Designing a minibinder against a DUF4198 domain-containing protein

The target was a DUF4198 domain-containing protein from Bacteroidota.

Target sequence: MKKITTAFVLVLSLSVTAQITTIPDENIDPADSLEIIFDPNGLDVSVEHQGLLKDAVDAGEDMYIWTWKPAEHPGGHPFVNGVGSAPWKNSNDAMKMTKNANGTFSWKIVPTLFYEVDATTVYAEDIHFLIKAKDGGGYGDPDVKTDDQSIAIDPPATERNPFYHFPTKVKIDDVVTLRYENWREEKASMQNLAEDDCYAYAKAVYTDGTSVQIENAFNVGTNPKLNMEYIGDSNFEMLLVPADHFVLDPNKEVDFLEFVVMKKNFATGADRVTDAVIIPIFCQ

Starting binder: MERTFYVFNILSRDPKTKYPIEAQIVLEPKEPSEEVKKEFEEIAERIREKAKDLTLEELEKEIKKEMKELEKKFGATVRVYAEDLRERLIR

Predicted complex (target, then binder):
């Protein structure tokens, strides 16, 4: 009889109180409200400067933000970190955190407004700060502070429609890509297209309001020029040059292109995507 | 369809701005020989491997630089369309 010896690996999970949390805790928009929350129970009192900060909290002292990224405000600014000849010993009262009923401390800002920078700068630099007592020590005394903290601020992942074009700005002689990500299609009647079943209705609209289409919508599936190529993984694609793709009136200027993905055998609105792709044409 | 294009797509993220980047490298003539396709794909794949370390401007320059020898060798034309997607981020 073979004995199976099962070794139990005991994983000791140590619960650590986070010193810093945020609201929101994901998808932070640098142009919207951010709350930064300090929990003194997360301090490591074995580190001298953190232990001194814990003592200050226990004594009922106020807590202050000291911040330097994405920007640091100069002397005289309403939100400068510290005031006077020894700023580290005299935090600005405008930088005082709000004490919450649960013993945590909050700092509420809109990052682009507080730091006076654009969103791109916030994404590039993140937010760097520490928390200190009003008198943070220094000048020969031990500091009364947290370690340096940072909040990572990333651009959101964004939704793009399943049917879209690239590049964003198109001239009549550019190469334009149409992409249909059928795996993302939410319209049930258009889901799970066969590899040979994807076509694009194509119309050019002139600045005078007249237009030219390549095929009437009911005939699009009969024209191989309008087939969107299957490129794998439920993706379809067409590349075109507008000036070559359409038979354009040389006496008119194109205002925009309109494309609609549809099935080969288009019969009703169920056989097409909900939204057209509209491509404005830019002058040279 | 009168012609098909030969295209290579690169999706990356700008290491400085963190915005997503899309680049499309378009090879003309539209029906290249197998030798031209192979060399084009080898160059483009090498660039894609570097792309995570390149800003938008650096990526566009690298594509144009690396493809120049292919253009001269085969008499081909390569078009490059590169942009960050900040205008397509909706929040």
């Amino acid at each position: 009889m073979k004995k199976i010896t099962t070794a139990f690996v005991l994983v000791l999970s140590l619960s650590v109180t986070a010193q810093i949390t945020t609201i929101p805790d994901e998808n932070i928009d640098p142009a919207d409200s951010l709350e930064i929350i300090f929990d003194p129970n997360g301090l490591d009192v074995s580190v001298e400067h953190q232990g001194l900060l814990k003592d200050a909290v226990d004594a009922g002292e106020d807590m202050y933000i000291w911040t330097w990224k994405p920007a640091e405000h100069p002397g005289g600014h309403p939100f400068v970190n510290g005031v006077g000849s020894a700023p580290w010993k005299n935090s600005n009262d405008a930088m005082k955190m709000t004490k919450n009923a649960n013993g945590t401390f909050s700092w509420k800002i809109v990052p682009t407004l507080f730091y006076e920078v654009d969103a791109t700068t916030v994404y590039a630099e993140d937010i760097h700060f520490l928390i200190k007592a009003k008198d943070g020590g220094g000048y020969g005394d031990p500091d009364v502070k947290t370690d340096d903290q940072s909040i990572a601020i990333d651009p959101p992942a964004t939704e793009r429609n399943p049917f879209y074009h690239f590049p964003t700005k198109v001239k009549i002689d550019d190469v334009v890509t149409l992409r249909y990500e059928n795996w993302r299609e939410e319209k049930a009647s258009m889901q799970n297209l066969a590899e040979d079943d994807c076509y694009a209705y194509a119309k050019a609209v002139y600045t005078d309001g007249t237009s030219v289409q390549i095929e009437n919508a009911f005939n699009v599936g009969t024209n191989p020029k309008l087939n969107m190529e299957y490129i794998g993984d439920s993706n379809f694609e067409m590349l075109l040059v507008p000036a070559d793709h359409f038979v354009l009136d040389p006496n008119k200027e194109v205002d925009f292109l309109e494309f609609v993905v549809m099935k080969k055998n288009f019969a009703t609105g169920a056989d097409r995507v909900t939204d057209a792709v509209i491509i404005p044409i830019f002058c040279q | 369809m009168e012609r098909t294009f030969y295209v290579f797509n690169i999706l990356s993220r700008d290491p400085k701005t963190k915005y997503p980047i899309e680049a499309q490298i378009v090879l003309e003539p539209k029906e290249p020989s197998e030798e031209v396709k192979k060399e084009f794909e080898e160059i483009a794949e090498r660039i894609r491997e570097k792309a995570k370390d390149l800003t938008l401007e650096e990526l566009e320059k690298e594509i144009k630089k690396e493809m120049k020898e292919l253009e001269k060798k085969f008499g081909a034309t390569v078009r490059v369309y590169a942009e960050d997607l900040r205008e397509r981020l909706i929040r």

All structures and outcomes here were computed rather than measured, so real binding may differ.

1. E83Y, in the binder's third strand, left predicted binding unchanged. Glu83 had rested against target Phe166, Pro167 and Thr168, hydrogen bonding to the threonine's side chain and backbone. Tyrosine kept those neighbours without the hydrogen bonds. The pose shifted, and binder Arg13 gained a salt bridge to target Asp154, which may have offset the loss. The starting design remained the parent sequence.

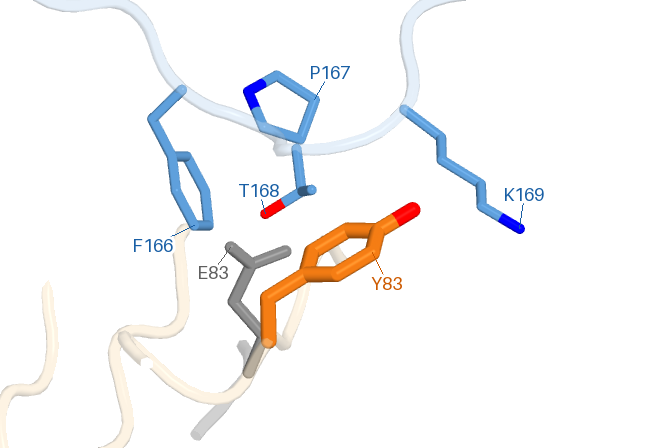
E83Y, with the old side chain in gray, the new one in orange, and target Phe166, Pro167, Thr168 and Lys169 in blue. Each close-up shows one of several predicted models, with close polar atoms joined by dashes; the text counts only contacts that most of the models share.

2. E83R, at the same position, ranked far worse and was dropped. The binder could not be placed reliably, leaving no new contacts to compare. Since neutral tyrosine was tolerated, the positive charge was a likelier cause than the missing carboxylate.

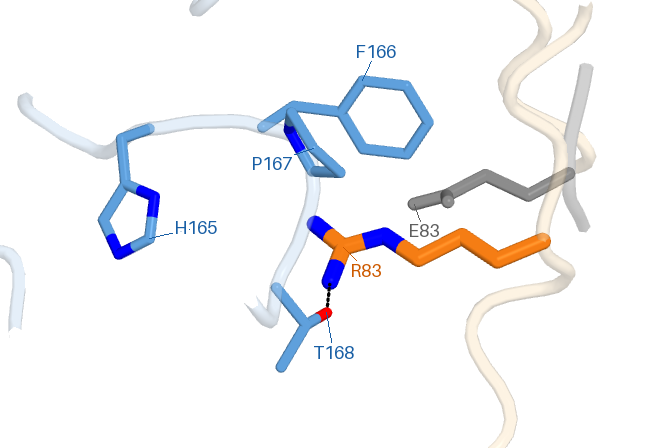
E83R with target His165, Phe166, Pro167 and Thr168.

3. With Q24M, in the second strand, predicted affinity increased. Gln24 had touched target Phe166 and hydrogen bonded to Thr177. Methionine gave up that bond and lay against target Phe166 and Val175, while binder Tyr81 lost contact with Phe166. A flexible, nonpolar side chain probably suited this hydrophobic patch better than an amide, which is costly to strip of water. This variant became the parent sequence.

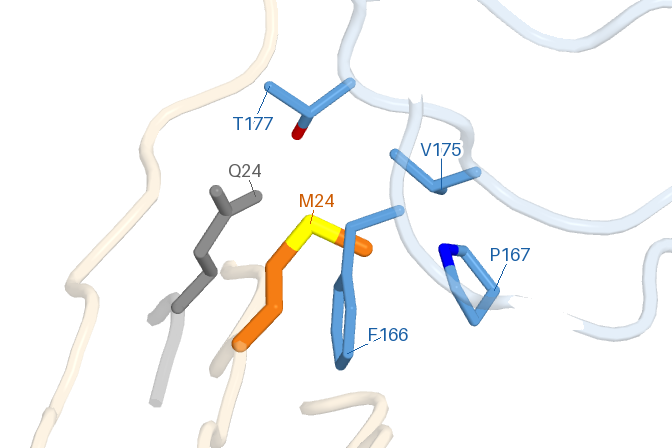
Q24M with target Phe166, Val175 and Thr177.

4. Y81V, in the third strand, had a neutral predicted effect and was not kept. Tyr81 had contacted target Pro167, Asp174 and Val175, with a hydrogen bond to the Val175 backbone. Valine reached only Pro167, and binder Arg79 also let go of target Asp173 and Val175. These interactions apparently contributed little.

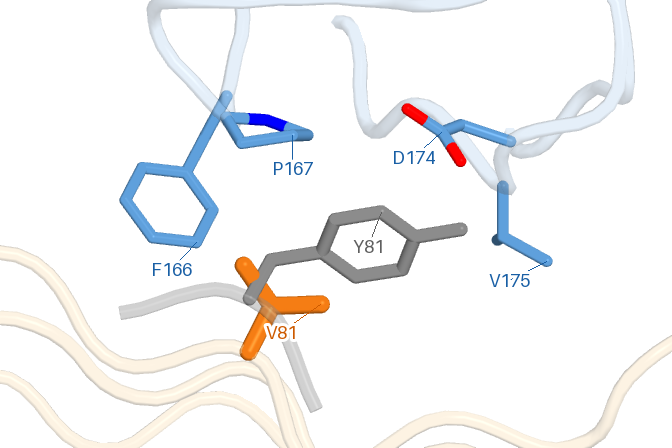
Y81V with target Pro167, Asp174 and Val175.

5. K18R, in the second strand, ranked level with the parent sequence. Lys18 had formed salt bridges with target Asp126 and Asp154 and hydrogen bonds to the backbone of Tyr123 and Ile153. Arginine retained only the Asp154 bridge and the packing against Tyr123 and Pro155. Keeping a positive charge beside this acidic patch may have been enough. Lysine stayed.

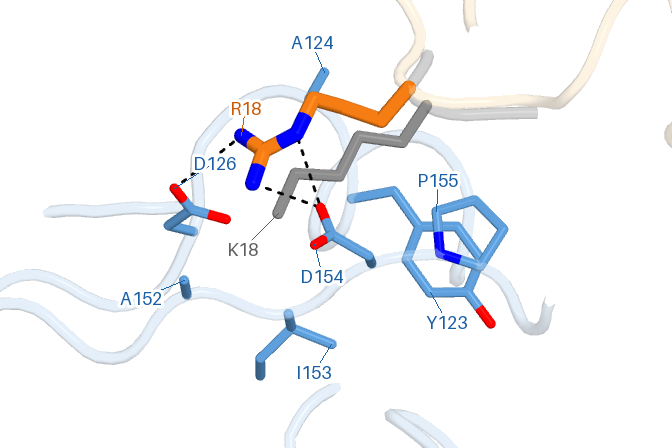
K18R with target Tyr123, Asp126, Asp154 and Pro155.

6. E83R, now on the parent sequence carrying Met24, sharply reduced predicted binding and was discarded. Arginine still touched target Phe166 and hydrogen bonded to Thr168, but lost glutamate's contact with Pro167 and its bond to the Thr168 backbone. The binder shifted, separating its Phe5, Lys18 and Arg79 from their packing partners, target Leu239, Tyr123 and Val175 respectively. Tyrosine had lost the backbone bond without penalty, so a long cationic side chain, perhaps repelled by target Lys169, seemed the better explanation.

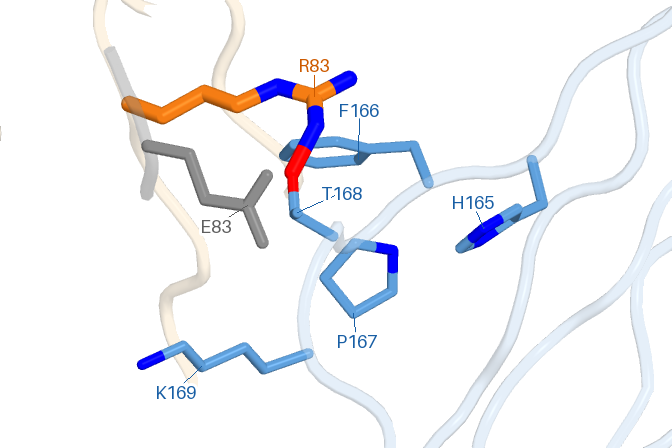
E83R with target Phe166, Pro167, Thr168 and Lys169.

7. Predicted binding was unchanged by F5A, in the binder's N-terminal loop. The phenyl ring had covered target Val175, Leu239 and Val241, whereas alanine met only Val175. Binder Arg79 and Tyr81 also stopped packing against that valine. Losing hydrophobic contact usually has a cost, and the contacts did not explain why none appeared. Phe5 was retained.

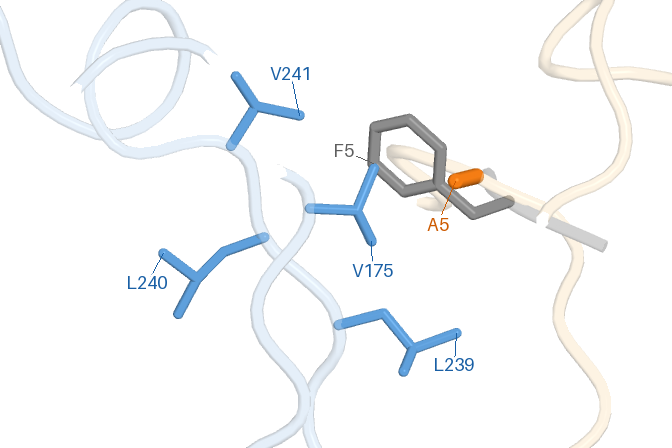
F5A with target Val175, Leu239, Leu240 and Val241.

8. R91H, at the binder's C-terminus, ranked about the same and was not adopted. Neither side chain made lasting contact with the target, consistent with a position outside the interface.

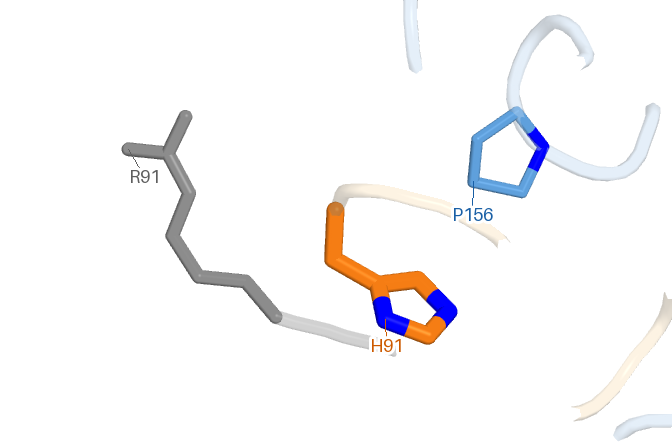
R91H near target Pro156, with the old binder laid onto the new pose.

9. The predicted effect of E2D, near the N-terminus, was neutral. Glu2 had only grazed target Lys225 and His245, and the shorter aspartate found no stable partner. Binder Arg3 picked up a contact with target Asp244 to no evident benefit, and the replacement was set aside.

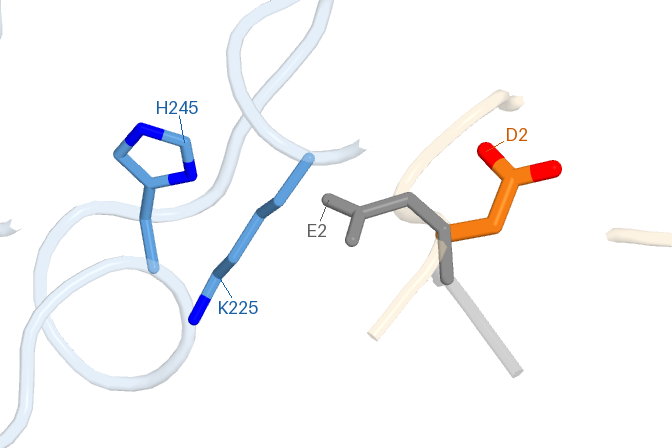
E2D with target Lys225 and His245.

10. E2R reversed the charge at that position, and predicted affinity held steady. Glutamate's faint contacts disappeared, and binder Arg79 and Tyr81 no longer leaned on target Val175. Tolerance of either charge suggested that position 2 mattered little. The parent sequence kept Glu2.

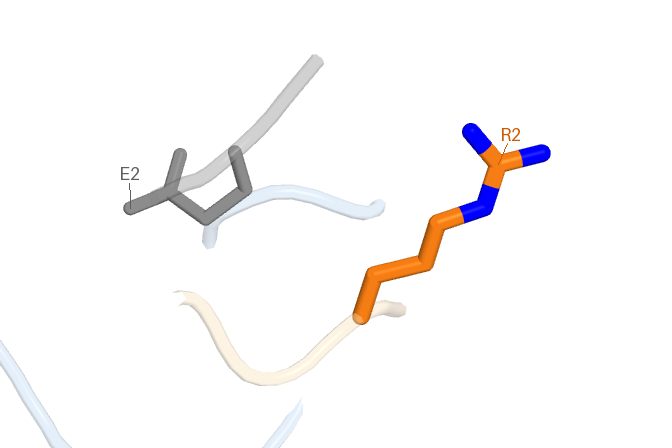
E2R, with the old binder laid onto the new pose and no target residue near enough to draw.

11. L89A, in the third helix, ranked no better or worse. Leucine had sat against target Pro156 and Thr158, which alanine did not hold. Binder Tyr81 regained contact with target Phe166, while binder Arg88 approached the similarly charged target Arg160. Either these changes balanced or the leucine's contribution was small. Leu89 stayed.

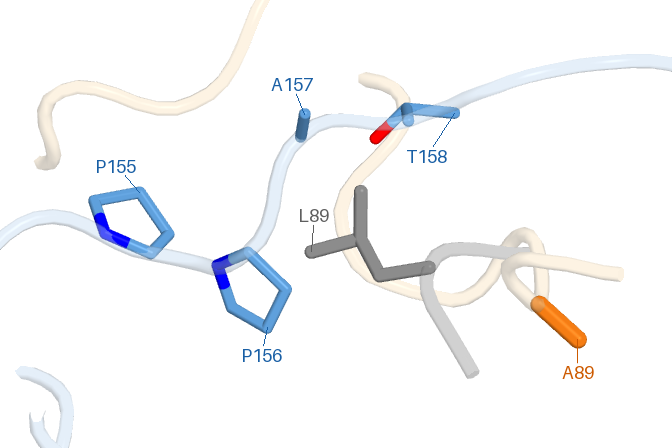
L89A with target Pro155, Pro156, Ala157 and Thr158.

12. N9H, in the first strand, improved predicted binding. Asn9 had merely brushed target Arg179. Histidine settled against target Phe166 and Thr177 and hydrogen bonded to Thr177, the partner given up with Q24M. Its ring offers both a flat packing surface and polar nitrogens, which plausibly suited an aromatic residue beside a hydroxyl. Binder Arg79 and Tyr81 lost their packing with target Val175. This variant became the parent sequence.

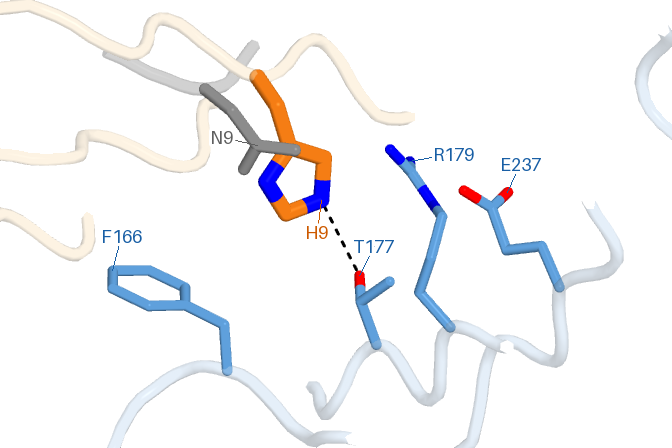
N9H with target Phe166, Thr177 and Arg179.

13. Y81A, in the third strand, left predicted affinity about where it was and was not carried forward. Alanine preserved the contact with target Pro167 but lost tyrosine's hydrogen bonds to Asp174 and the Val175 backbone. Binder Phe5 also slipped off target Leu240. As with valine, the result suggested that the phenol ring was dispensable.

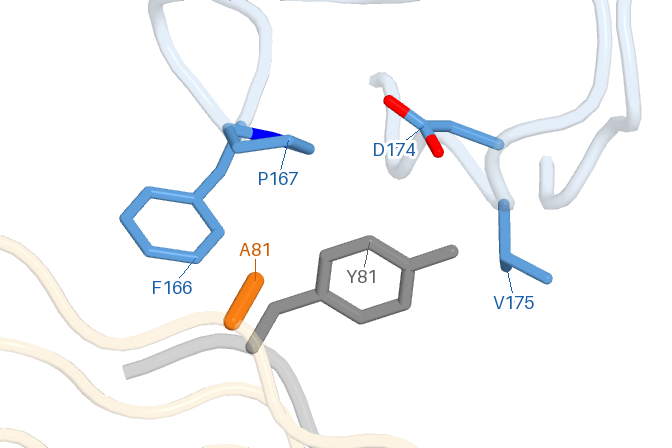
Y81A with target Pro167, Asp174 and Val175.

14. With R3V, in the N-terminal loop, predicted binding was unchanged. Arg3 had formed a salt bridge with target Asp244, while valine made no persistent contact. An ion pair on a flexible terminus often adds little, which may have been the case here. Arg3 was kept.

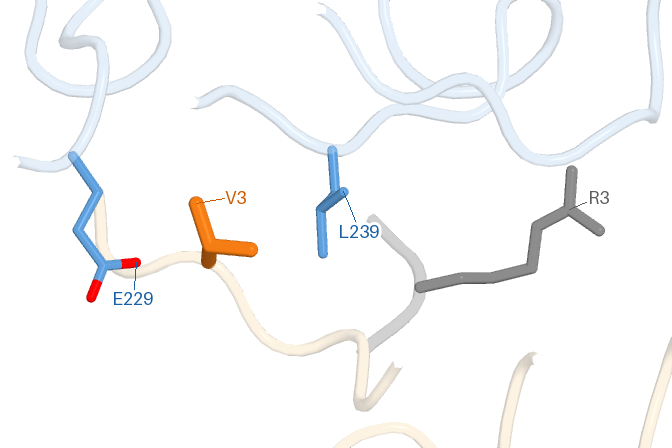
R3V with target Glu229 and Leu239, the old binder laid onto the new pose.

The best design was Q24M+N9H, which ranked far better than the start and had a confidently predicted interface.

Final binder: MERTFYVFHILSRDPKTKYPIEAMIVLEPKEPSEEVKKEFEEIAERIREKAKDLTLEELEKEIKKEMKELEKKFGATVRVYAEDLRERLIR

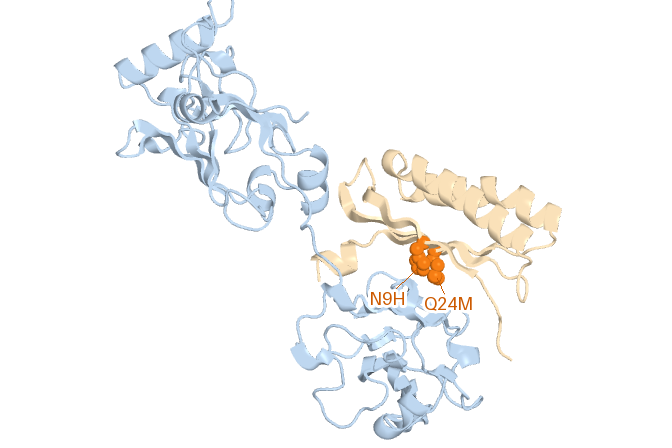
The final complex, with the target in pale blue, the binder in pale orange, and the Q24M+N9H side chains as orange spheres.

The predictions favored a binder whose strands covered target Phe166, Val175 and Thr177. Both gains arose there, from a nonpolar methionine at binder position 24 and a histidine at position 9 that could both pack and hydrogen bond. At position 83, facing target Phe166 through Thr168, glutamate or tyrosine was acceptable, and arginine was the residue to avoid. Lysine and arginine served about equally at position 18, beside target Asp154.

The final model also placed binder Val7 against target Leu239, binder Tyr19 against target Tyr123 and Pro155, and binder Val26 against target Val175, with a salt bridge from binder Glu22 to target Arg160, although no variant tested those positions. Binder positions 2, 3, 5, 81, 89 and 91 tolerated their individual replacements, so a contact in the model did not always mean a contribution to predicted affinity.